# Fitting a helical minibinder to Acetobacter alkylhydroperoxidase

This site on Acetobacter alkylhydroperoxidase posed a mixed chemical problem. Tyrosines and a proline offered surfaces for nonpolar packing, but they lay among charged side chains and loops with exposed backbone groups. A 65-residue minibinder had to cover those surfaces while giving the polar groups partners or leaving them access to water. All structures and binding outcomes here were model predictions, which experiments might not reproduce.

Target sequence: MARFSVKPLRWEPYLPPVDVAVATAAQLAAMQVTPSGIKISPYVRTLAHDPQSYIARTQLYNHIMYAKEGLAQHDRELVALVTSLINGCVYCASVHARKYISLTDRGDIVQELYVHGIGGTFDTRIKALIDFCYHLAVSPVKIDEKSGESLKNHGFTCSEIVDVIKTVAIFSMANRLMHTLGHARSAQDRA

Starting binder: MAEYLNSPEARRRFFRRLLEYFRENFDPDSFNSEDLRRMFKSFFASIGESFSEDDFEDLIEFFFV

A model of the two together, with the target as the first chain:
């Protein structure tokens, strides 16, 4: 039974990841590997089977998650976390929960999400953001033309709302890649 | 684990500083390992700690995986 955690997790692939020792030049360039002393995560090495799509997705991910303008970084992390909870991605939830806590000191929000889900008790701005993410992330989506009004009423600008939407979308992709290509395990596991 | 990360409070301070540093210094248009190593090495120097390839791999996973 999968349980969400704030502890670091490892990701273990179902398919053999690219072996750096025999990787093509395109795969090495995509993984940002130089010849000496390099270890690359198994997730990156798995995605490097198609180096061009990995490069393109990474550029999009970096612009969505690490933009200096628009939605605050901690709100992007909360959106990533909520999307990952809805999609059941234990690995992604762990990473983005820790980032959110580091940026905000709000471990209470993460605990509320883990124990009570989106139905927990949150301040109104955070609740509006969580609800929007939920309605967009579920299948079929529960978004209509008025869904953005709640975010605007809580002070999110149009560009910030677009950032929320893009973050849900990129994490819906990331969660599916993570779930299909491998699984999470405890970083503290021993043989 | 390095001694400066031995408590939950020290780990939270480290990661907050790291995330803030990354936000201020990362250019999403310049994603390559040499620039990233330089950036992370500068961060570790700013907190008085040495920077290893194991640290680099951990940070790549932290930010991009």
């Amino acid at each position: 039974m999968a349980r969400f955690s704030v502890k670091p997790l490892r990701w273990e692939p179902y398919l053999p990841p690219v072996d750096v020792a025999v990787a093509t030049a395109a795969q090495l360039a995509a993984m940002q590997v130089t010849p000496s002393g390099i270890k690359i995560s198994p997730y990156v090495r798995t995605l490097a089977h198609d180096p061009q799509s990995y490069i393109a997705r990474t550029q999009l991910y970096n612009h969505i998650m690490y933009a200096k303008e628009g939605l605050a970084q901690h709100d992007r992390e909360l959106v990533a976390l909520v999307t990952s909870l809805i999609n059941g991605c234990v690995y992604c939830a762990s990473v983005h929960a820790r980032k959110y806590i580091s940026l905000t000191d709000r471990g209470d929000i993460v605990q509320e999400l883990y124990v009570h889900g989106i139905g927990g008790t949150f301040d109104t701005r955070i609740k509006a953001l969580i609800d929007f993410c939920y309605h967009l992330a579920v299948s079929p989506v529960k978004i209509d033309e008025k869904s953005g009004e709640s975010l605007k009423n809580h002070g999110f600008t149009c560009s910030e709302i677009v950032d929320v939407i893009k973050t849900v979308a990129i994490f819906s992709m990331a969660n599916r890649l993570m779930h299909t290509l491998g699984h999470a395990r405890s970083a503290q596991d021993r043989a | 684990m390095a001694e400066y990360l031995n408590s939950p409070e020290a780990r939270r301070r480290f990661f907050r500083r790291l995330l803030e540093y990354f936000r201020e210094n990362f250019d999403p248009d310049s994603f390559n390992s040499e620039d990233l190593r330089r950036m992370f090495k500068s961060f570790f120097a700013s907190i008085g700690e040495s920077f290893s390839e194991d640290d680099f791999e951990d940070l790549i996973e932290f930010f991009f995986v």

Each variant was built on the best design so far, called the template, and compared with it.

## 1. E24Y+F26S

E24Y+F26S scored below the starting template and was dropped. In the binder's loop, F26 had rested against target N62 and Y66 and made a backbone hydrogen bond to target K68. Serine only grazed that lysine, as did either residue at binder position 24. Lost aromatic packing was a plausible cause, although the edits were not separated.

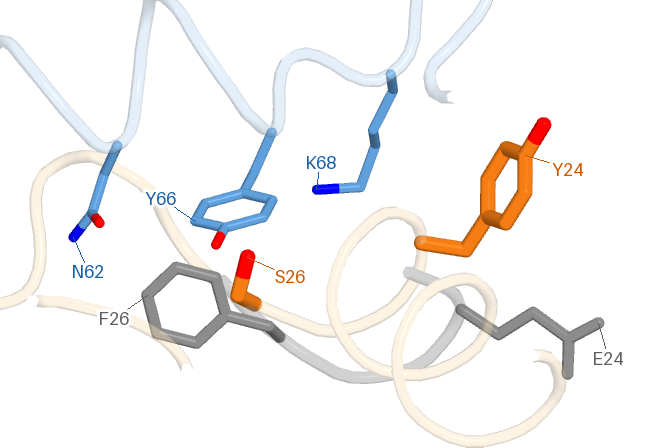
F26S and E24Y near target N62, Y66 and K68, with old side chains in gray, new ones in orange and target residues in blue. Each close-up shows one of several predicted models, with close polar atoms joined by dashes; the text goes by what most predictions agree on, which may be fewer bonds.

## 2. L36I+R37Y

L36I+R37Y was predicted to be beneficial and became the template. Neither original residue in the binder's second helix had a stable target contact. I36 still had none, but Y37 lay against target I38, a suitable nonpolar partner for its ring. Binder F56 also gained packing there. A better-covered isoleucine may have helped, though neither edit could be credited alone.

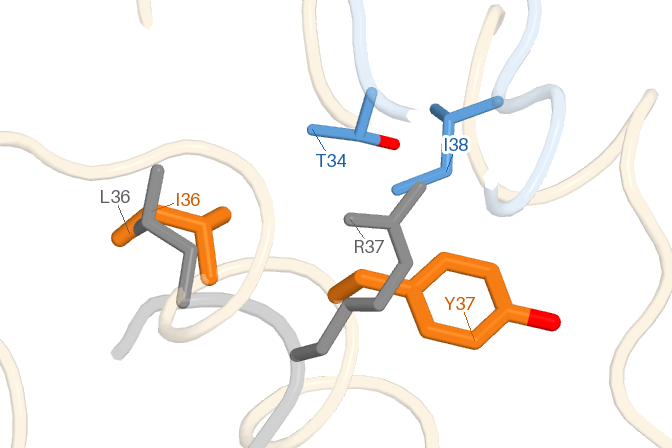
R37Y and L36I with target T34 and I38.

## 3. R16K

R16K scored above the template and was carried forward. In the binder's first helix, R16 had formed a salt bridge with target D105 and a hydrogen bond to the backbone of target S102, whereas lysine made only glancing contact. The pose shifted, and binder R12 took up bonding to that backbone and packed against both residues. The benefit may have come from this rearrangement more than from the lysine's own contacts.

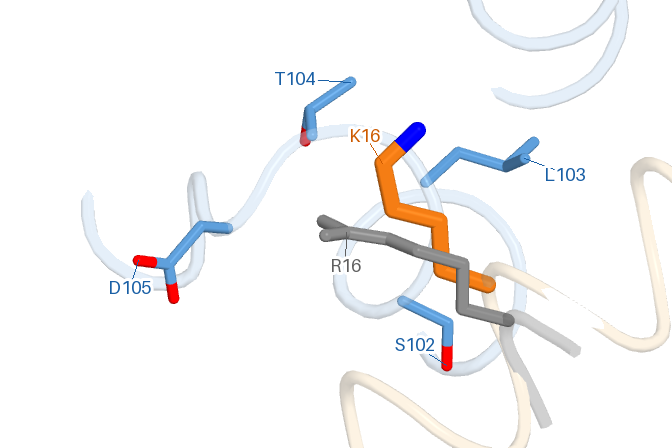
R16K beside target S102, L103, T104 and D105.

## 4. R12M+R23D

R12M+R23D was expected to reduce affinity and was not kept. Methionine gave up binder R12's salt bridge to target D105 and hydrogen bond to target S102. Farther along the first helix, D23 retained a backbone hydrogen bond to target K68 but lost the arginine's packing against target K68 and Q73. Either loss could have mattered.

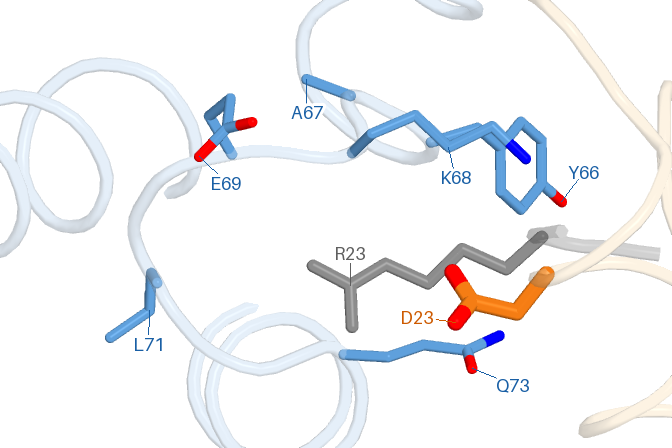
R23D with target residues including Y66, K68 and Q73.

## 5. F15E+F56I

F15E+F56I scored far below the template, which stayed in place. E15, in the binder's first helix, gained a salt bridge to target R98, while the third-helix edit removed packing against target G37. The binder shifted, and its R12 lost its bonds to target S102 and D105. The new charge pair apparently did not offset these changes.

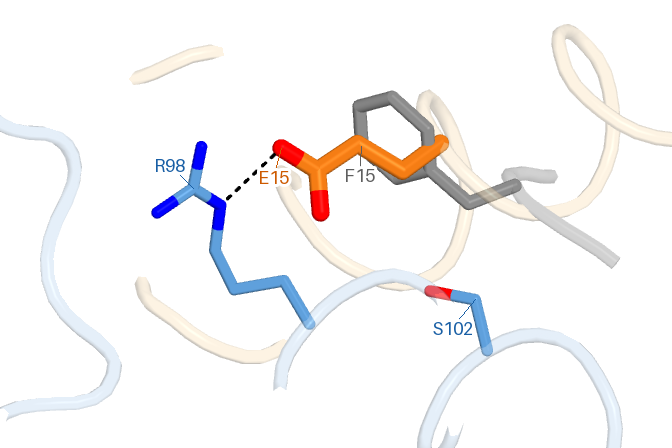
F15E near target R98 and S102.

## 6. F15E+E53D

F15E+E53D was predicted to be deleterious and was set aside. Binder E15 again paired with target R98 as the pose moved and binder R12 lost contacts. In the third helix, position 53 merely traded faint contact with target G37 and I38 for faint contact with target K39.

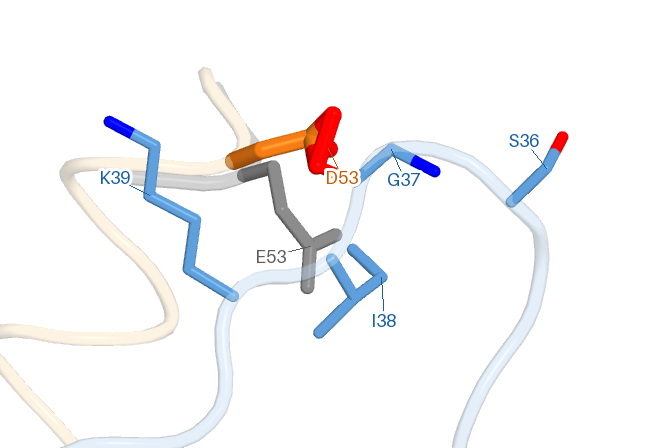
E53D near target S36, G37, I38 and K39, with the old binder laid onto the new pose.

## 7. S33G+F56I

S33G+F56I was predicted to be neutral, so the template stood. S33, in the binder's second helix, had packed against target P35 and hydrogen-bonded to the backbone of target S36. Glycine instead bonded backbone to backbone with target Q32. Packing by binder residue 56 moved from target G37 to I38, and binder E34 gained hydrogen bonds to target S36. Gains and losses seemed to balance.

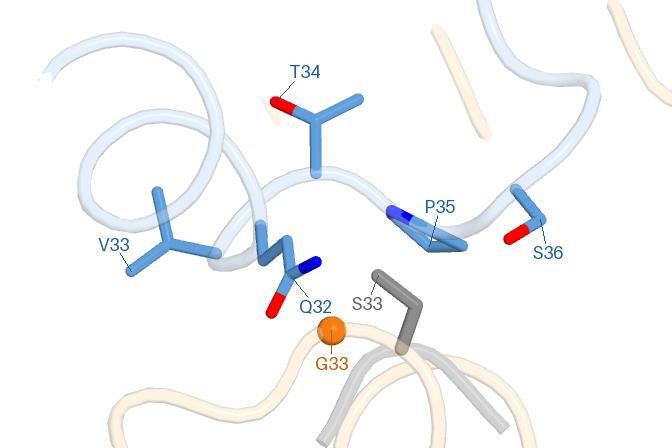
S33G alongside target residues Q32 through S36.

## 8. F63L

F63L scored below the template and was discarded. In the binder's third helix, leucine kept the backbone hydrogen bond to target Y66 and added one to target K99, but lost the ring's packing against the tyrosine. Binder F22 also lost its packing there as the pose shifted, suggesting that this patch preferred a broad aromatic surface.

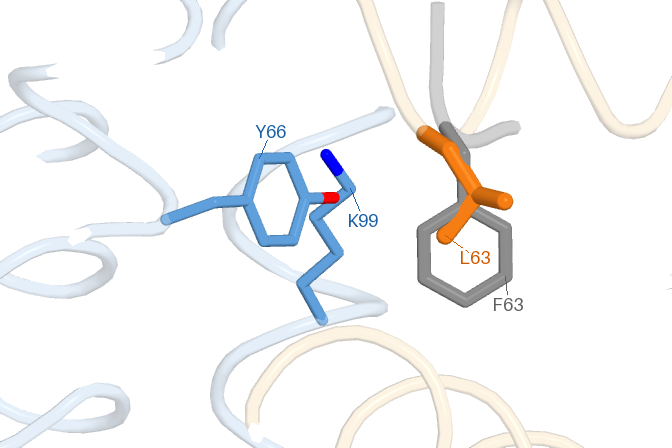
F63L with target Y66 and K99.

## 9. F15E

F15E alone was expected to reduce affinity and was rejected. Binder F15 had only brushed target S102, while glutamate formed a salt bridge with target R98. The accompanying shift brought binder R11 near that same positive charge and cost binder R12 its hydrogen bond to target S102. That bond disappeared in every variant containing F15E, suggesting that the new pairing drew the helix out of a better position.

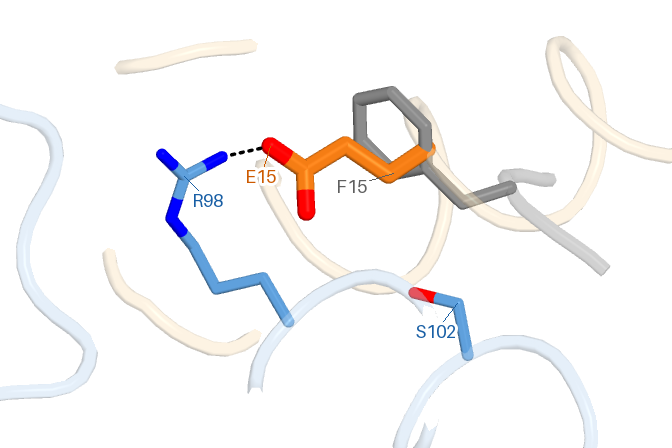
F15E beside target R98 and S102.

## 10. S33G

On its own, S33G was predicted to be deleterious and was not adopted. Without the hydroxyl, the binder lost its hydrogen bond to target S36, and it scarcely reached target P35. The bond to target Q32 seen in variant 7 did not appear, so F56I may have enabled compensation in that pair.

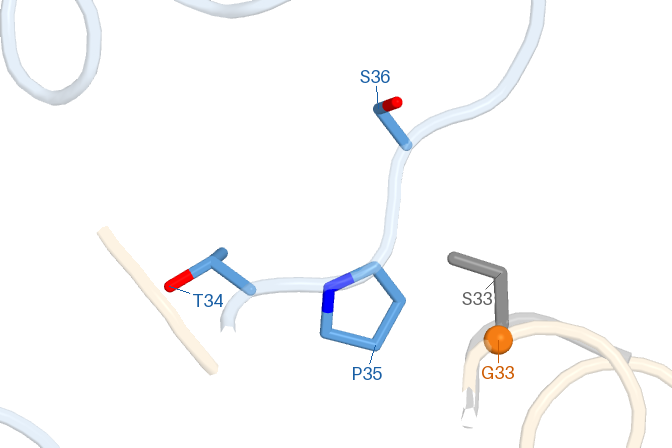
S33G near target T34, P35 and S36.

## 11. E53D

E53D scored below the template and was dropped. Aspartate kept the charge but was one carbon shorter, and the light contacts with target G37 and I38 vanished. Those seemed too slight to explain the result, but the pose also shifted, separating binder F31 and S33 from target P35.

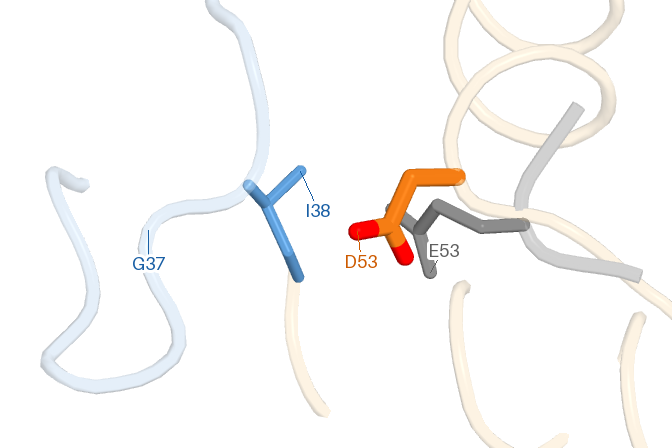
E53D with target G37 and I38.

## 12. N6I

N6I was predicted to be strongly deleterious, leaving the template unchanged. Neither residue at this binder loop position held a target contact, so direct contacts offered no explanation. The pose moved and packing against target P35 was lost, perhaps because asparagine had supported a local backbone shape that branched isoleucine disfavored.

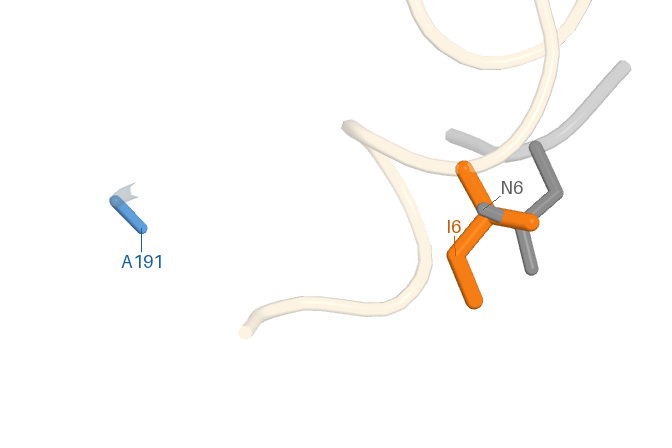
N6I with target A191.

## 13. E53D+F56I

E53D+F56I scored far below the template and was discarded. Binder D53 packed against target I38, but I56 only skimmed it and lost the phenylalanine's contact with target G37. Binder R12 also lost its hold on target S102. As with F15E, adding F56I deepened the loss, although it had softened that of S33G.

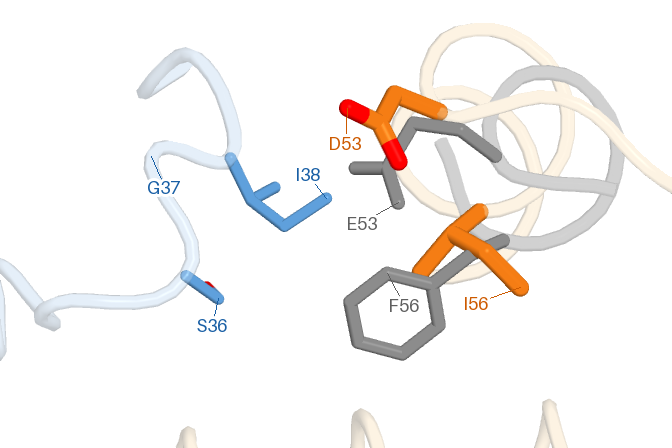
F56I and E53D near target S36, G37 and I38.

## 14. R23D

R23D was expected to reduce affinity sharply and was rejected. Aspartate gained a salt bridge to target K68, but surrendered the arginine's hydrogen bond to that residue's backbone and its packing against target K68 and Q73. The pose shifted too. Reach and hydrogen-bond donation appeared more valuable here than an opposite charge. The contacts did not clearly explain why the loss had been milder alongside R12M.

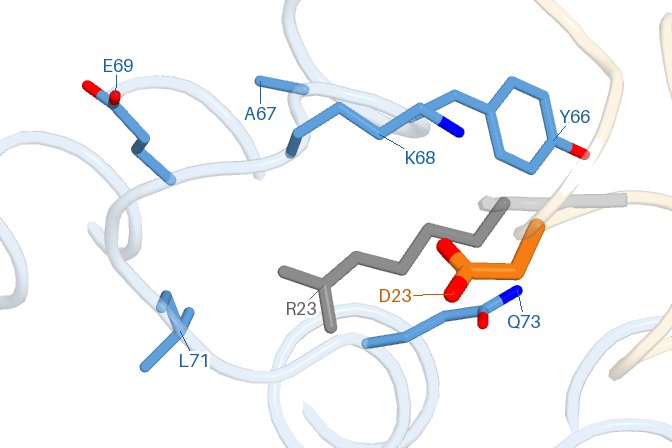
R23D beside target residues including K68, E69 and Q73.

## 15. R12M

R12M scored below the template and was not retained. Methionine still packed against target D105, but could supply neither the salt bridge to it nor the hydrogen bond to the backbone of target S102. This suggested that the arginine's charged tip contributed beyond its long stem.

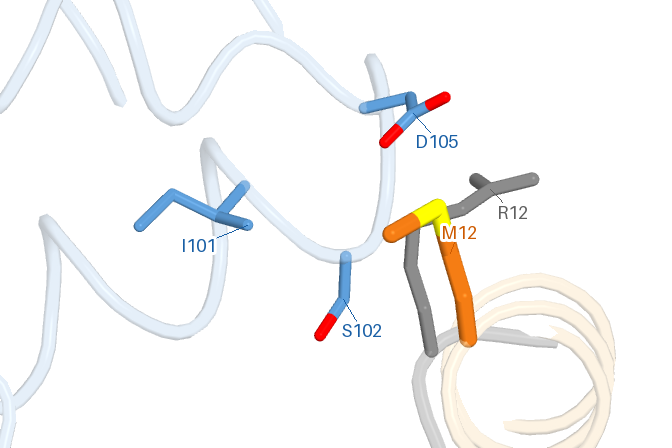
R12M with target I101, S102 and D105.

## 16. I60S

I60S was predicted to be deleterious and was set aside. From the binder's third helix, I60 had leaned on target P35, whereas the small, polar serine made no lasting contact. Lost nonpolar cover of the proline probably contributed, along with the hydrogen bonds lost by binder R12 and R23.

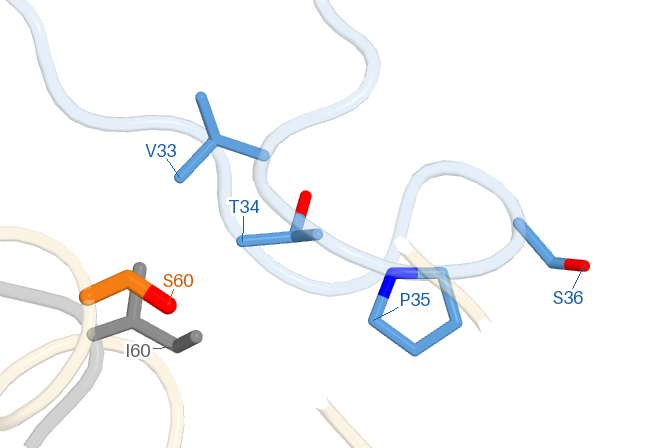
I60S near target V33, T34, P35 and S36.

## The resulting design

The best design was variant 3, carrying R16K+L36I+R37Y. It scored far above the start, and its interface was predicted with confidence.

Final binder: MAEYLNSPEARRRFFKRLLEYFRENFDPDSFNSEDIYRMFKSFFASIGESFSEDDFEDLIEFFFV

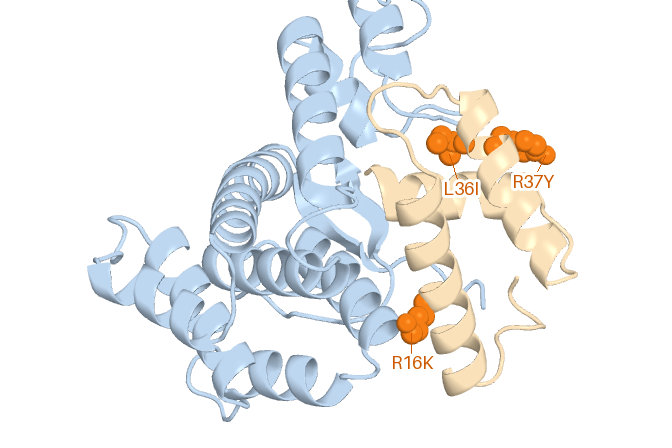
The final complex, with the target in pale blue, the binder in pale orange and side chains that differ from the start as orange spheres.

## What the target wanted

The predictions favored arginines at binder positions 12 and 23, the first engaging target S102 and D105 and the second target K68 and Q73. They favored aromatic cover of target Y66, supplied by binder F22, F26 and F63, although only F63 was tested alone. Along the target's P35–G37 loop, they preferred a small hydrogen-bond donor at binder position 33, a bulky nonpolar side chain at 60 and, in most combinations, phenylalanine at 56. Binder K16 and the I36/Y37 pair were favored despite modest direct contact.

The predictions disfavored acidic residues at binder positions 15 and 23, even when these formed salt bridges. They also warned against shortening binder E53 or replacing binder N6 with isoleucine, since residues with little target contact could still influence the pose of the whole interface.